The target is a hemerythrin-like domain-containing protein from Clostridium.

Target sequence: MKIDNLLRQHREIYKDLDKIKKLISNSDFENYYTEFSRDLSLLSGKLQIHLNTEDKFLYPALLKKEDLKEKTQKYIIEIKNLFNDFTEYKNKFNTKSKLMNYDETFIKKETIYMIKQIESRMIKEEGDIYELC

Starting nanobody sequence: QWQLVESGGGLVQAGGSLRLSCTASGFTGDIFYMGWYRQTAGNEREWVAFIIDGGLIEYADSVKGRFTISRDNAKNTVYLQMNSLKPEDTAVYYCATRLRYTGDGMSWGQGTPVTVSS

In silico complex, binder last:
């Protein structure tokens, strides 16, 4: 029912993730800390809107299907855990002042890890979860 | 018109190997994702492995250490090297792609059957 809207939200999130990947690939990344922290906050808002859309329209429909209920509950737990992990990550880095407290290599490693987790989840949604509707 | 063409499926003894390939043609955009799914009769399609532009590779737990995914971007071709095959790997294997920045989601191949005999 809302799959096209969910796919549009994914497209916007992929674009934001690509922007962040570009920022952390700069050899002078510290010069971009203000832009990086701003882009993290924007990504966080889009992720929350996307999760709310799934909670409202996707998961209730899947939970009504008895043969999908257990699988769907597992997916819900996984995305909520991922979003909690992202929130902890984002809160470490969502201002330039906070970023200055960390080694640059640590910031990049944490960012690469979170981007990989988000991308992996969105691909699984597109290839598996959304096909169940 | 775009196409996804899988090849390399067939019958193999347990412990054997197969190499699947999937070539994408006719797509009018940047291919972001290429991956493999499989489906057994009466079950939902399950994810096997994928590769995302920029080098992210992931495997399902059931195939880690036995299967290797790789991609030739110049040919828009993804490969799945399947080693140490087990009867439970028997399935129809589907190639999937996704373009970056489109609203269409995944594009799917027609599937290539793999049978692993004991």

Nothing here is measured: every structure and every outcome is a computational prediction.

## Phenylalanine at 98

We begin with p.Arg98Phe, numbering each chain sequentially, and it is predicted to be harmful. In the starting design, Arg98 of the binder's CDR3 loop rests against target Tyr14 and forms a salt bridge with target Glu126. Phenylalanine offers bulk but no charge to pair with that glutamate, which may be the problem. The variant cannot be placed reliably on the target, and the starting design remains our incumbent, the one to beat.

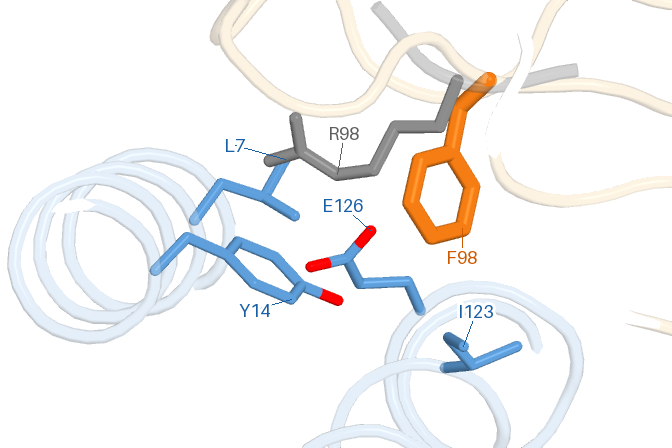
The p.Arg98Phe site, with the old side chain in gray, the new one in orange, and target Leu7, Tyr14, Ile123 and Glu126 in blue. These views use one predicted model apiece and draw its polar contacts as dashes; the text follows the consensus of the predictions, so the two can differ.

## Glycine at 100

Two residues along the loop, p.Arg100Gly is also predicted to be damaging. The binder's Arg100 makes a salt bridge with target Asp18, and with glycine there, no dependable binding arrangement emerges. Losing the charge pair is a likely cause, though glycine may loosen the loop as well.

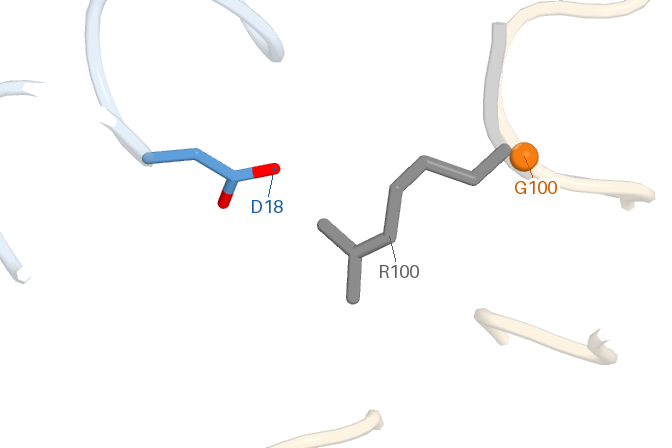
The p.Arg100Gly variant laid onto the incumbent's pose, with target Asp18.

## Methionine at 33

Now to CDR1, where p.Tyr33Met is predicted to be highly advantageous. Tyrosine and methionine both lie against target Ile123, so the contact alone doesn't explain the gain. Perhaps a slender, flexible, nonpolar chain fits around the branched isoleucine better than a rigid ring does. We carry Met33 forward in a new incumbent.

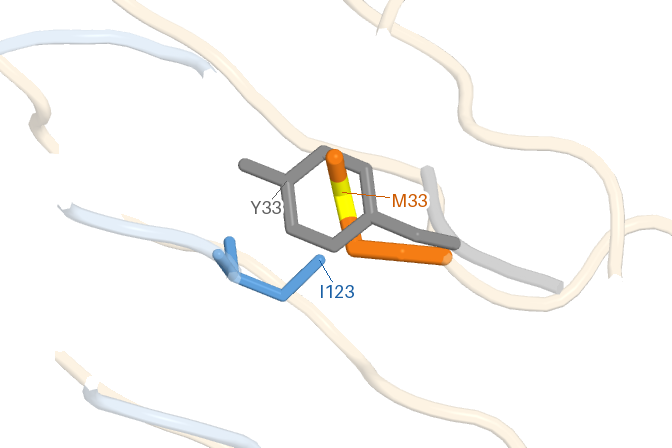
A close view of p.Tyr33Met and target Ile123.

## Asparagine at 56

In CDR2, p.Leu56Asn is predicted to be helpful. Leucine simply leans on target Lys116. Asparagine keeps that contact and adds hydrogen bonds to the Lys116 backbone and to target Ser120, while the binder's Glu58 gains a salt bridge with target Lys124. An amide can both donate and accept hydrogen bonds, which seems to suit this polar stretch of helix. Asn56 joins Met33 in the incumbent.

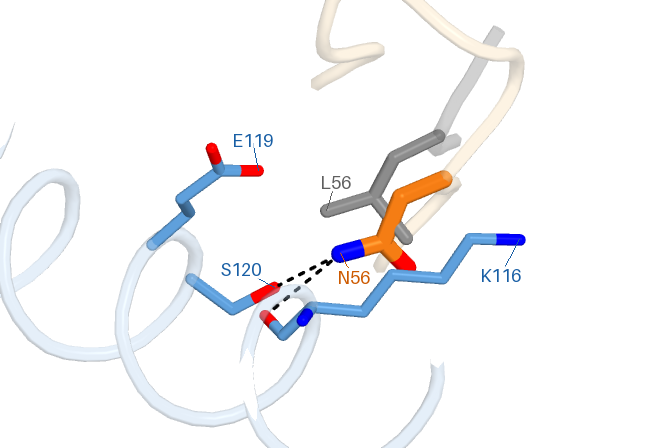
The p.Leu56Asn substitution beside target Lys116, Glu119 and Ser120.

## Aspartate at 105

Back in CDR3, the prediction for p.Gly105Asp is that it is harmful. The binder's glycine only grazes target Leu7 and Glu126, and aspartate retains just the faint contact with Leu7. A negative charge near Glu126 may be unwelcome, or the loop may need glycine's backbone freedom. We keep the glycine.

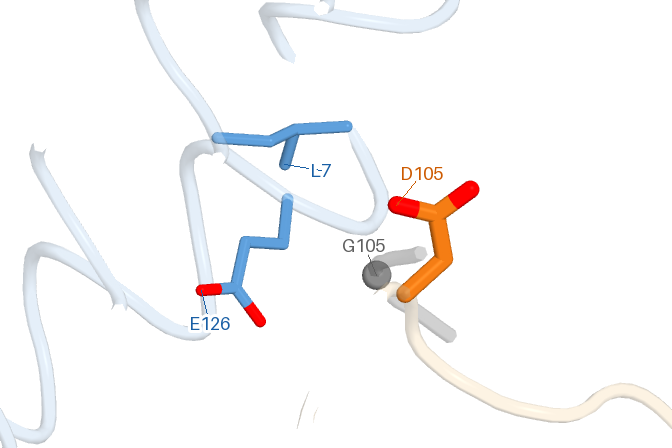
The p.Gly105Asp site with target Leu7 and Glu126.

## Leucine at 106

Next door, p.Met106Leu is predicted to be harmless, with no real gain either. Methionine lies across target Ile123, Glu126 and Gly127. Leucine keeps the latter two, and the binder's framework Tyr37 picks up a hydrogen bond to the Ile123 backbone. Those changes may roughly cancel, and the incumbent retains Met106.

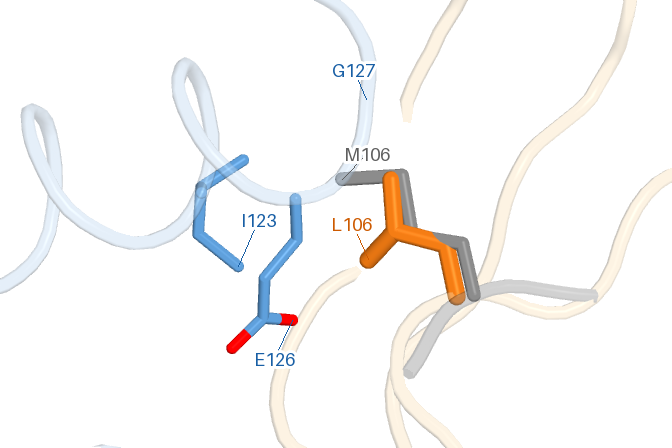
Target Ile123, Glu126 and Gly127 around p.Met106Leu.

## Methionine at 100

The substitution p.Arg100Met is predicted to be severely damaging. In the incumbent, Arg100 pairs with target Asp18 but also sits near the positive charge of target Lys21. You might expect a neutral chain to relieve that repulsion, yet methionine finds no lasting contact with the target. The salt bridge appears to be worth much more than the repulsion costs.

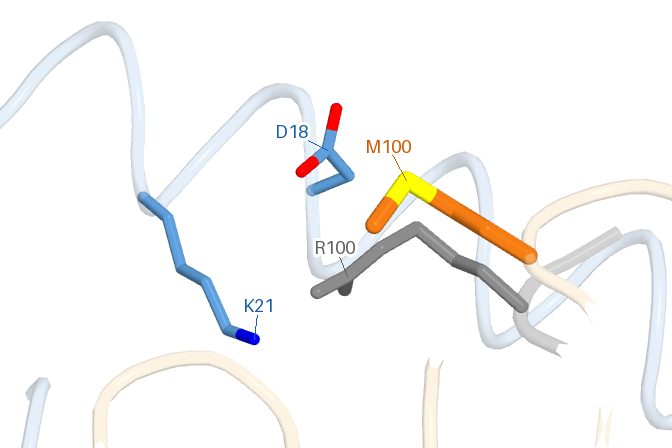
A close view of p.Arg100Met with target Asp18 and Lys21.

## Lysine at 105

With p.Gly105Lys, we have another variant predicted to be harmful. Lysine settles against target Leu7, where glycine only brushes Leu7 and Glu126, so a fuller contact need not mean a better design. Since both an acidic and a basic replacement lose ground, the sign of the charge is an unlikely explanation. Glycine's small size or flexibility is more plausibly what this loop needs.

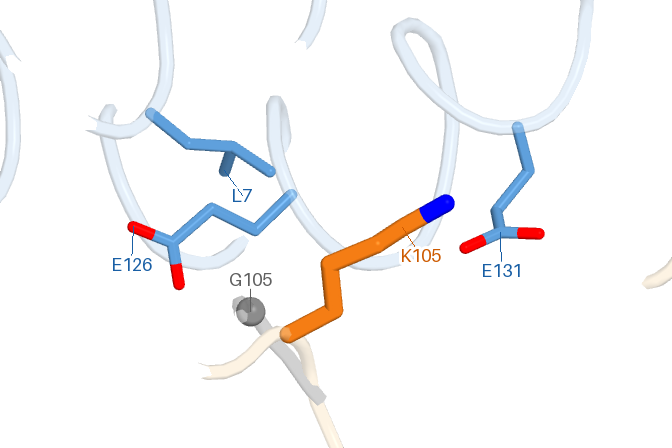
The p.Gly105Lys site with target Leu7, Glu126 and Glu131.

## Glutamate at 98

A charge reversal in CDR3, p.Arg98Glu, is predicted to be very harmful. The incumbent's arginine touches target Tyr14 and Ile123 and forms its salt bridge with Glu126. Glutamate would bring a negative charge toward that acidic partner. The variant has no trustworthy placement, so repulsion is only an inference, but both substitutions at 98 point to the value of the positive charge.

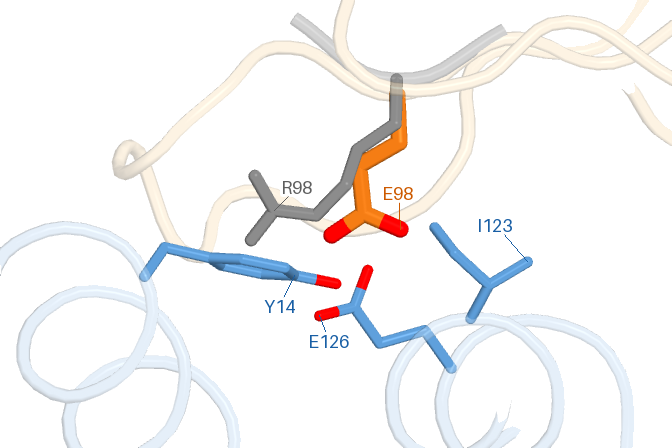
The p.Arg98Glu variant laid onto the incumbent's pose, with target Tyr14, Ile123 and Glu126.

## Tryptophan at 33

Returning to CDR1, we find that p.Met33Trp is predicted to be strongly damaging. Methionine sits against target Ile123, whereas the tryptophan variant leaves the arrangement of the complex uncertain. Its large double ring may simply not fit, which would agree with the earlier preference for methionine over tyrosine.

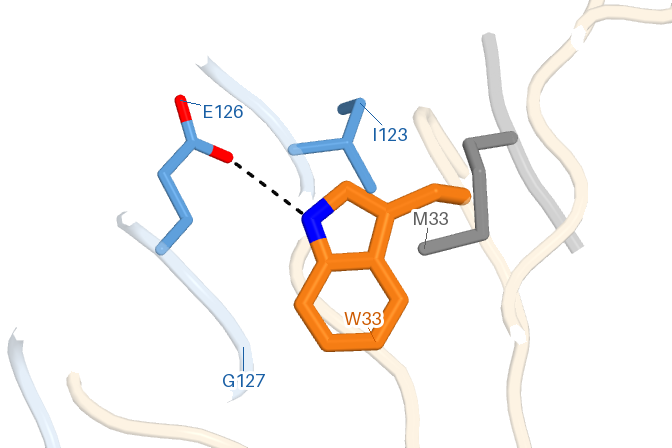
The p.Met33Trp substitution with target Ile123, Glu126 and Gly127.

## Leucine at 100

What about p.Arg100Leu? It is predicted to be very harmful. The salt bridge to target Asp18 goes, and leucine holds no stable contact in its place. Over in CDR2, Asn56 also loses its hydrogen bond to target Ser120, and Glu58 its salt bridge to target Lys124. Glycine, methionine and leucine all fall short at 100, and the missing positive charge is the likeliest common cause.

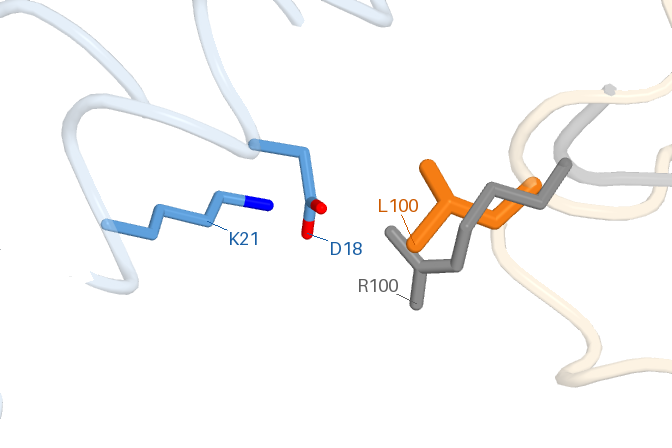
Target Asp18 and Lys21 beside p.Arg100Leu.

## Valine at 56

The CDR2 variant p.Asn56Val is predicted to be damaging. Valine still touches target Lys116, but its side chain cannot make asparagine's hydrogen bonds to that residue's backbone and to Ser120. Much the same is true of the original leucine, which strengthens the case that polar contacts give Asn56 its edge.

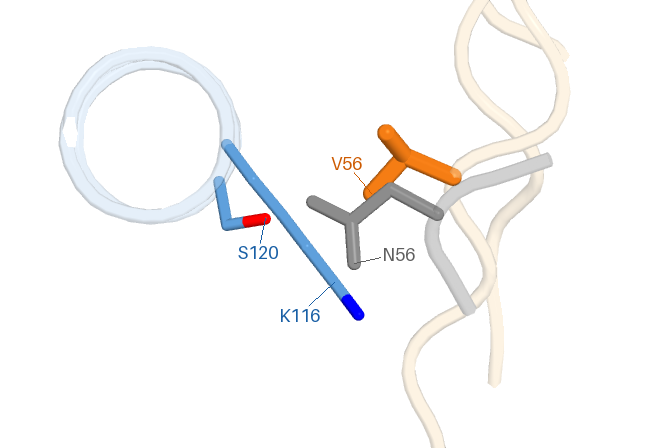
A close view of p.Asn56Val with target Lys116 and Ser120.

## Tyrosine at 33

Restoring the starting residue with p.Met33Tyr, now alongside Asn56, is predicted to be severely harmful. Tyrosine still reaches target Ile123, but the binder's Arg98 no longer does. This suggests that methionine leaves room for both binder residues to share the isoleucine, while the ring gets in the way.

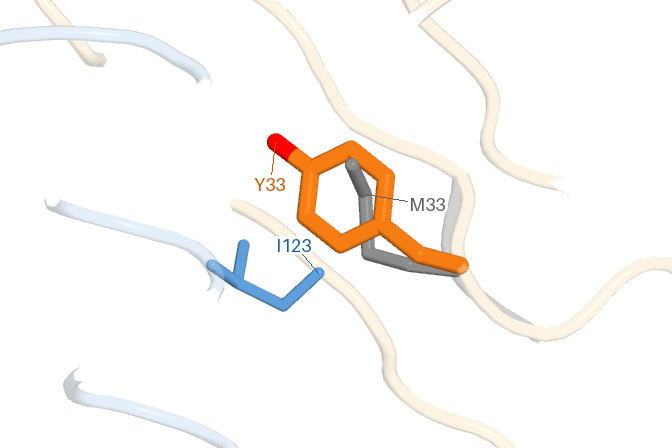
The p.Met33Tyr site and target Ile123.

## Lysine at 33

At the same position, p.Met33Lys is predicted to be highly damaging. Lysine trades the contact with target Ile123 for a salt bridge with Glu126, and the nanobody shifts. Its Trp47 and Phe50 now meet target Gly127, and its Glu58 meets Ile123. Meanwhile, its Phe32 comes away from target Glu119 and Ile123, and its Tyr37 from Gly127. The new charge pair apparently cannot pay for the disturbed packing, so Met33 stays.

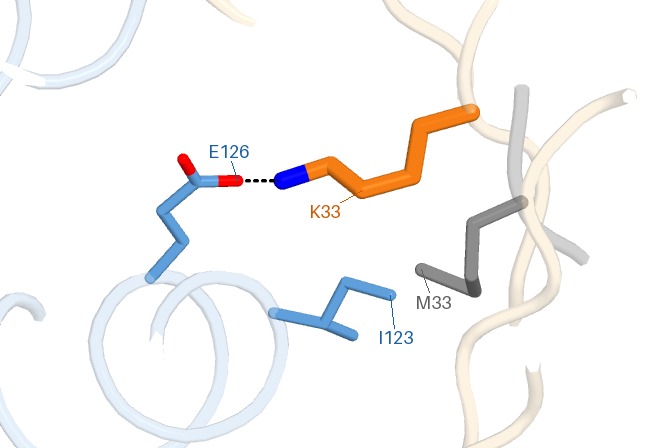
The p.Met33Lys substitution with target Ile123 and Glu126.

## Proline at 103

In CDR3, p.Gly103Pro is predicted to be advantageous. Like glycine, proline only skims target Leu7 and Arg11, so its own contacts tell us little. The binder's nearby Tyr101, however, now rests against Arg11. Proline restricts the backbone and may hold the loop in a shape that presents this tyrosine better. Pro103 enters the incumbent.

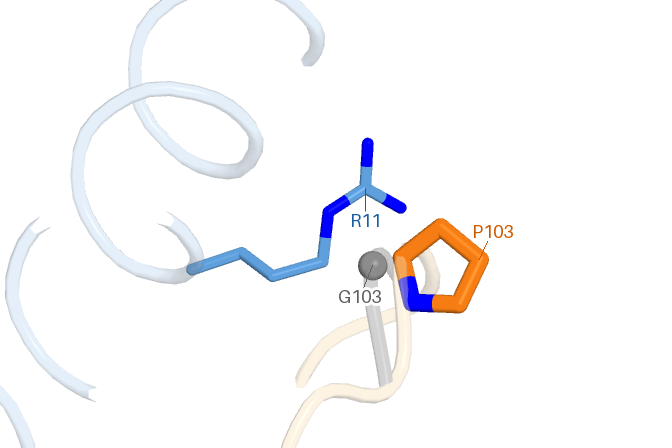
A close view of p.Gly103Pro and target Arg11.

## Proline at 50

In CDR2, p.Phe50Pro is predicted to be very damaging. Phenylalanine spreads across target Ser120, Ile123 and Lys124, while proline scarcely reaches Ile123. The binder's Trp47 gains a contact with Ile123, but its Glu58 loses both its packing against Ser120 and its salt bridge with Lys124, and its Tyr101 leaves Arg11. Removing the broad ring probably hollows out the interface, and proline may also distort the strand. We keep Phe50.

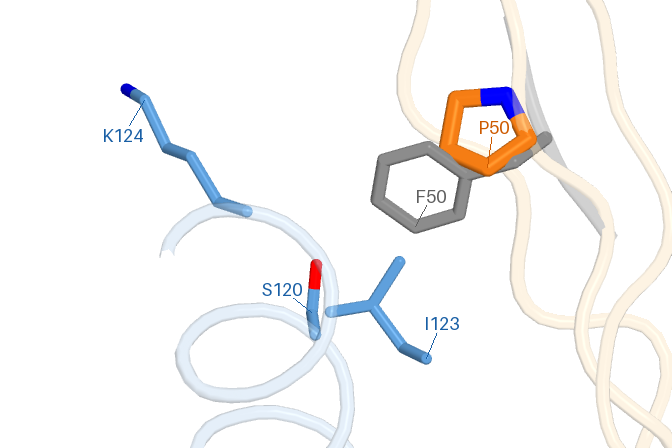
Target Ser120, Ile123 and Lys124 around p.Phe50Pro.

## What the predictions favor

The best design overall is p.Tyr33Met + p.Leu56Asn + p.Gly103Pro. Together, these substitutions are predicted to be highly advantageous over the start, and the interface is modelled with confidence.

Final nanobody sequence: QWQLVESGGGLVQAGGSLRLSCTASGFTGDIFMMGWYRQTAGNEREWVAFIIDGGNIEYADSVKGRFTISRDNAKNTVYLQMNSLKPEDTAVYYCATRLRYTPDGMSWGQGTPVTVSS

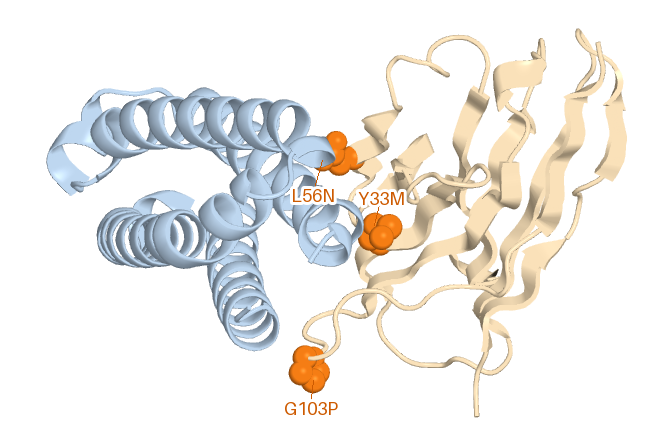
The whole final complex, with the target in pale blue, the binder in pale orange and the side chains that differ from the start as orange spheres.

So what does this helical surface want from a binder? First, the predictions favor well-fitted packing around target Ile123, supplied by the binder's Phe32, Met33, Phe50 and Ile52. Position 33 does best with flexible, nonpolar methionine, and position 50 with its aromatic ring. Nearby, position 106 accepts methionine or leucine.

Second, they favor matched polar partners around that patch. The binder's Arg98 pairs with target Glu126, and its Arg100 with target Asp18, while its Asn56 hydrogen-bonds to target Ser120 and the Lys116 backbone. The binder's Glu58 and Tyr101 add further contacts, as do framework residues such as Arg45, Trp47 and Trp108, though no variant tests them directly.

Finally, they favor proline at 103 and glycine at 105, probably for the shape these give CDR3. They weigh against bulky rings or lysine at 33, proline at 50, purely nonpolar side chains at 56, charged ones at 105, and giving up the arginine at either 98 or 100.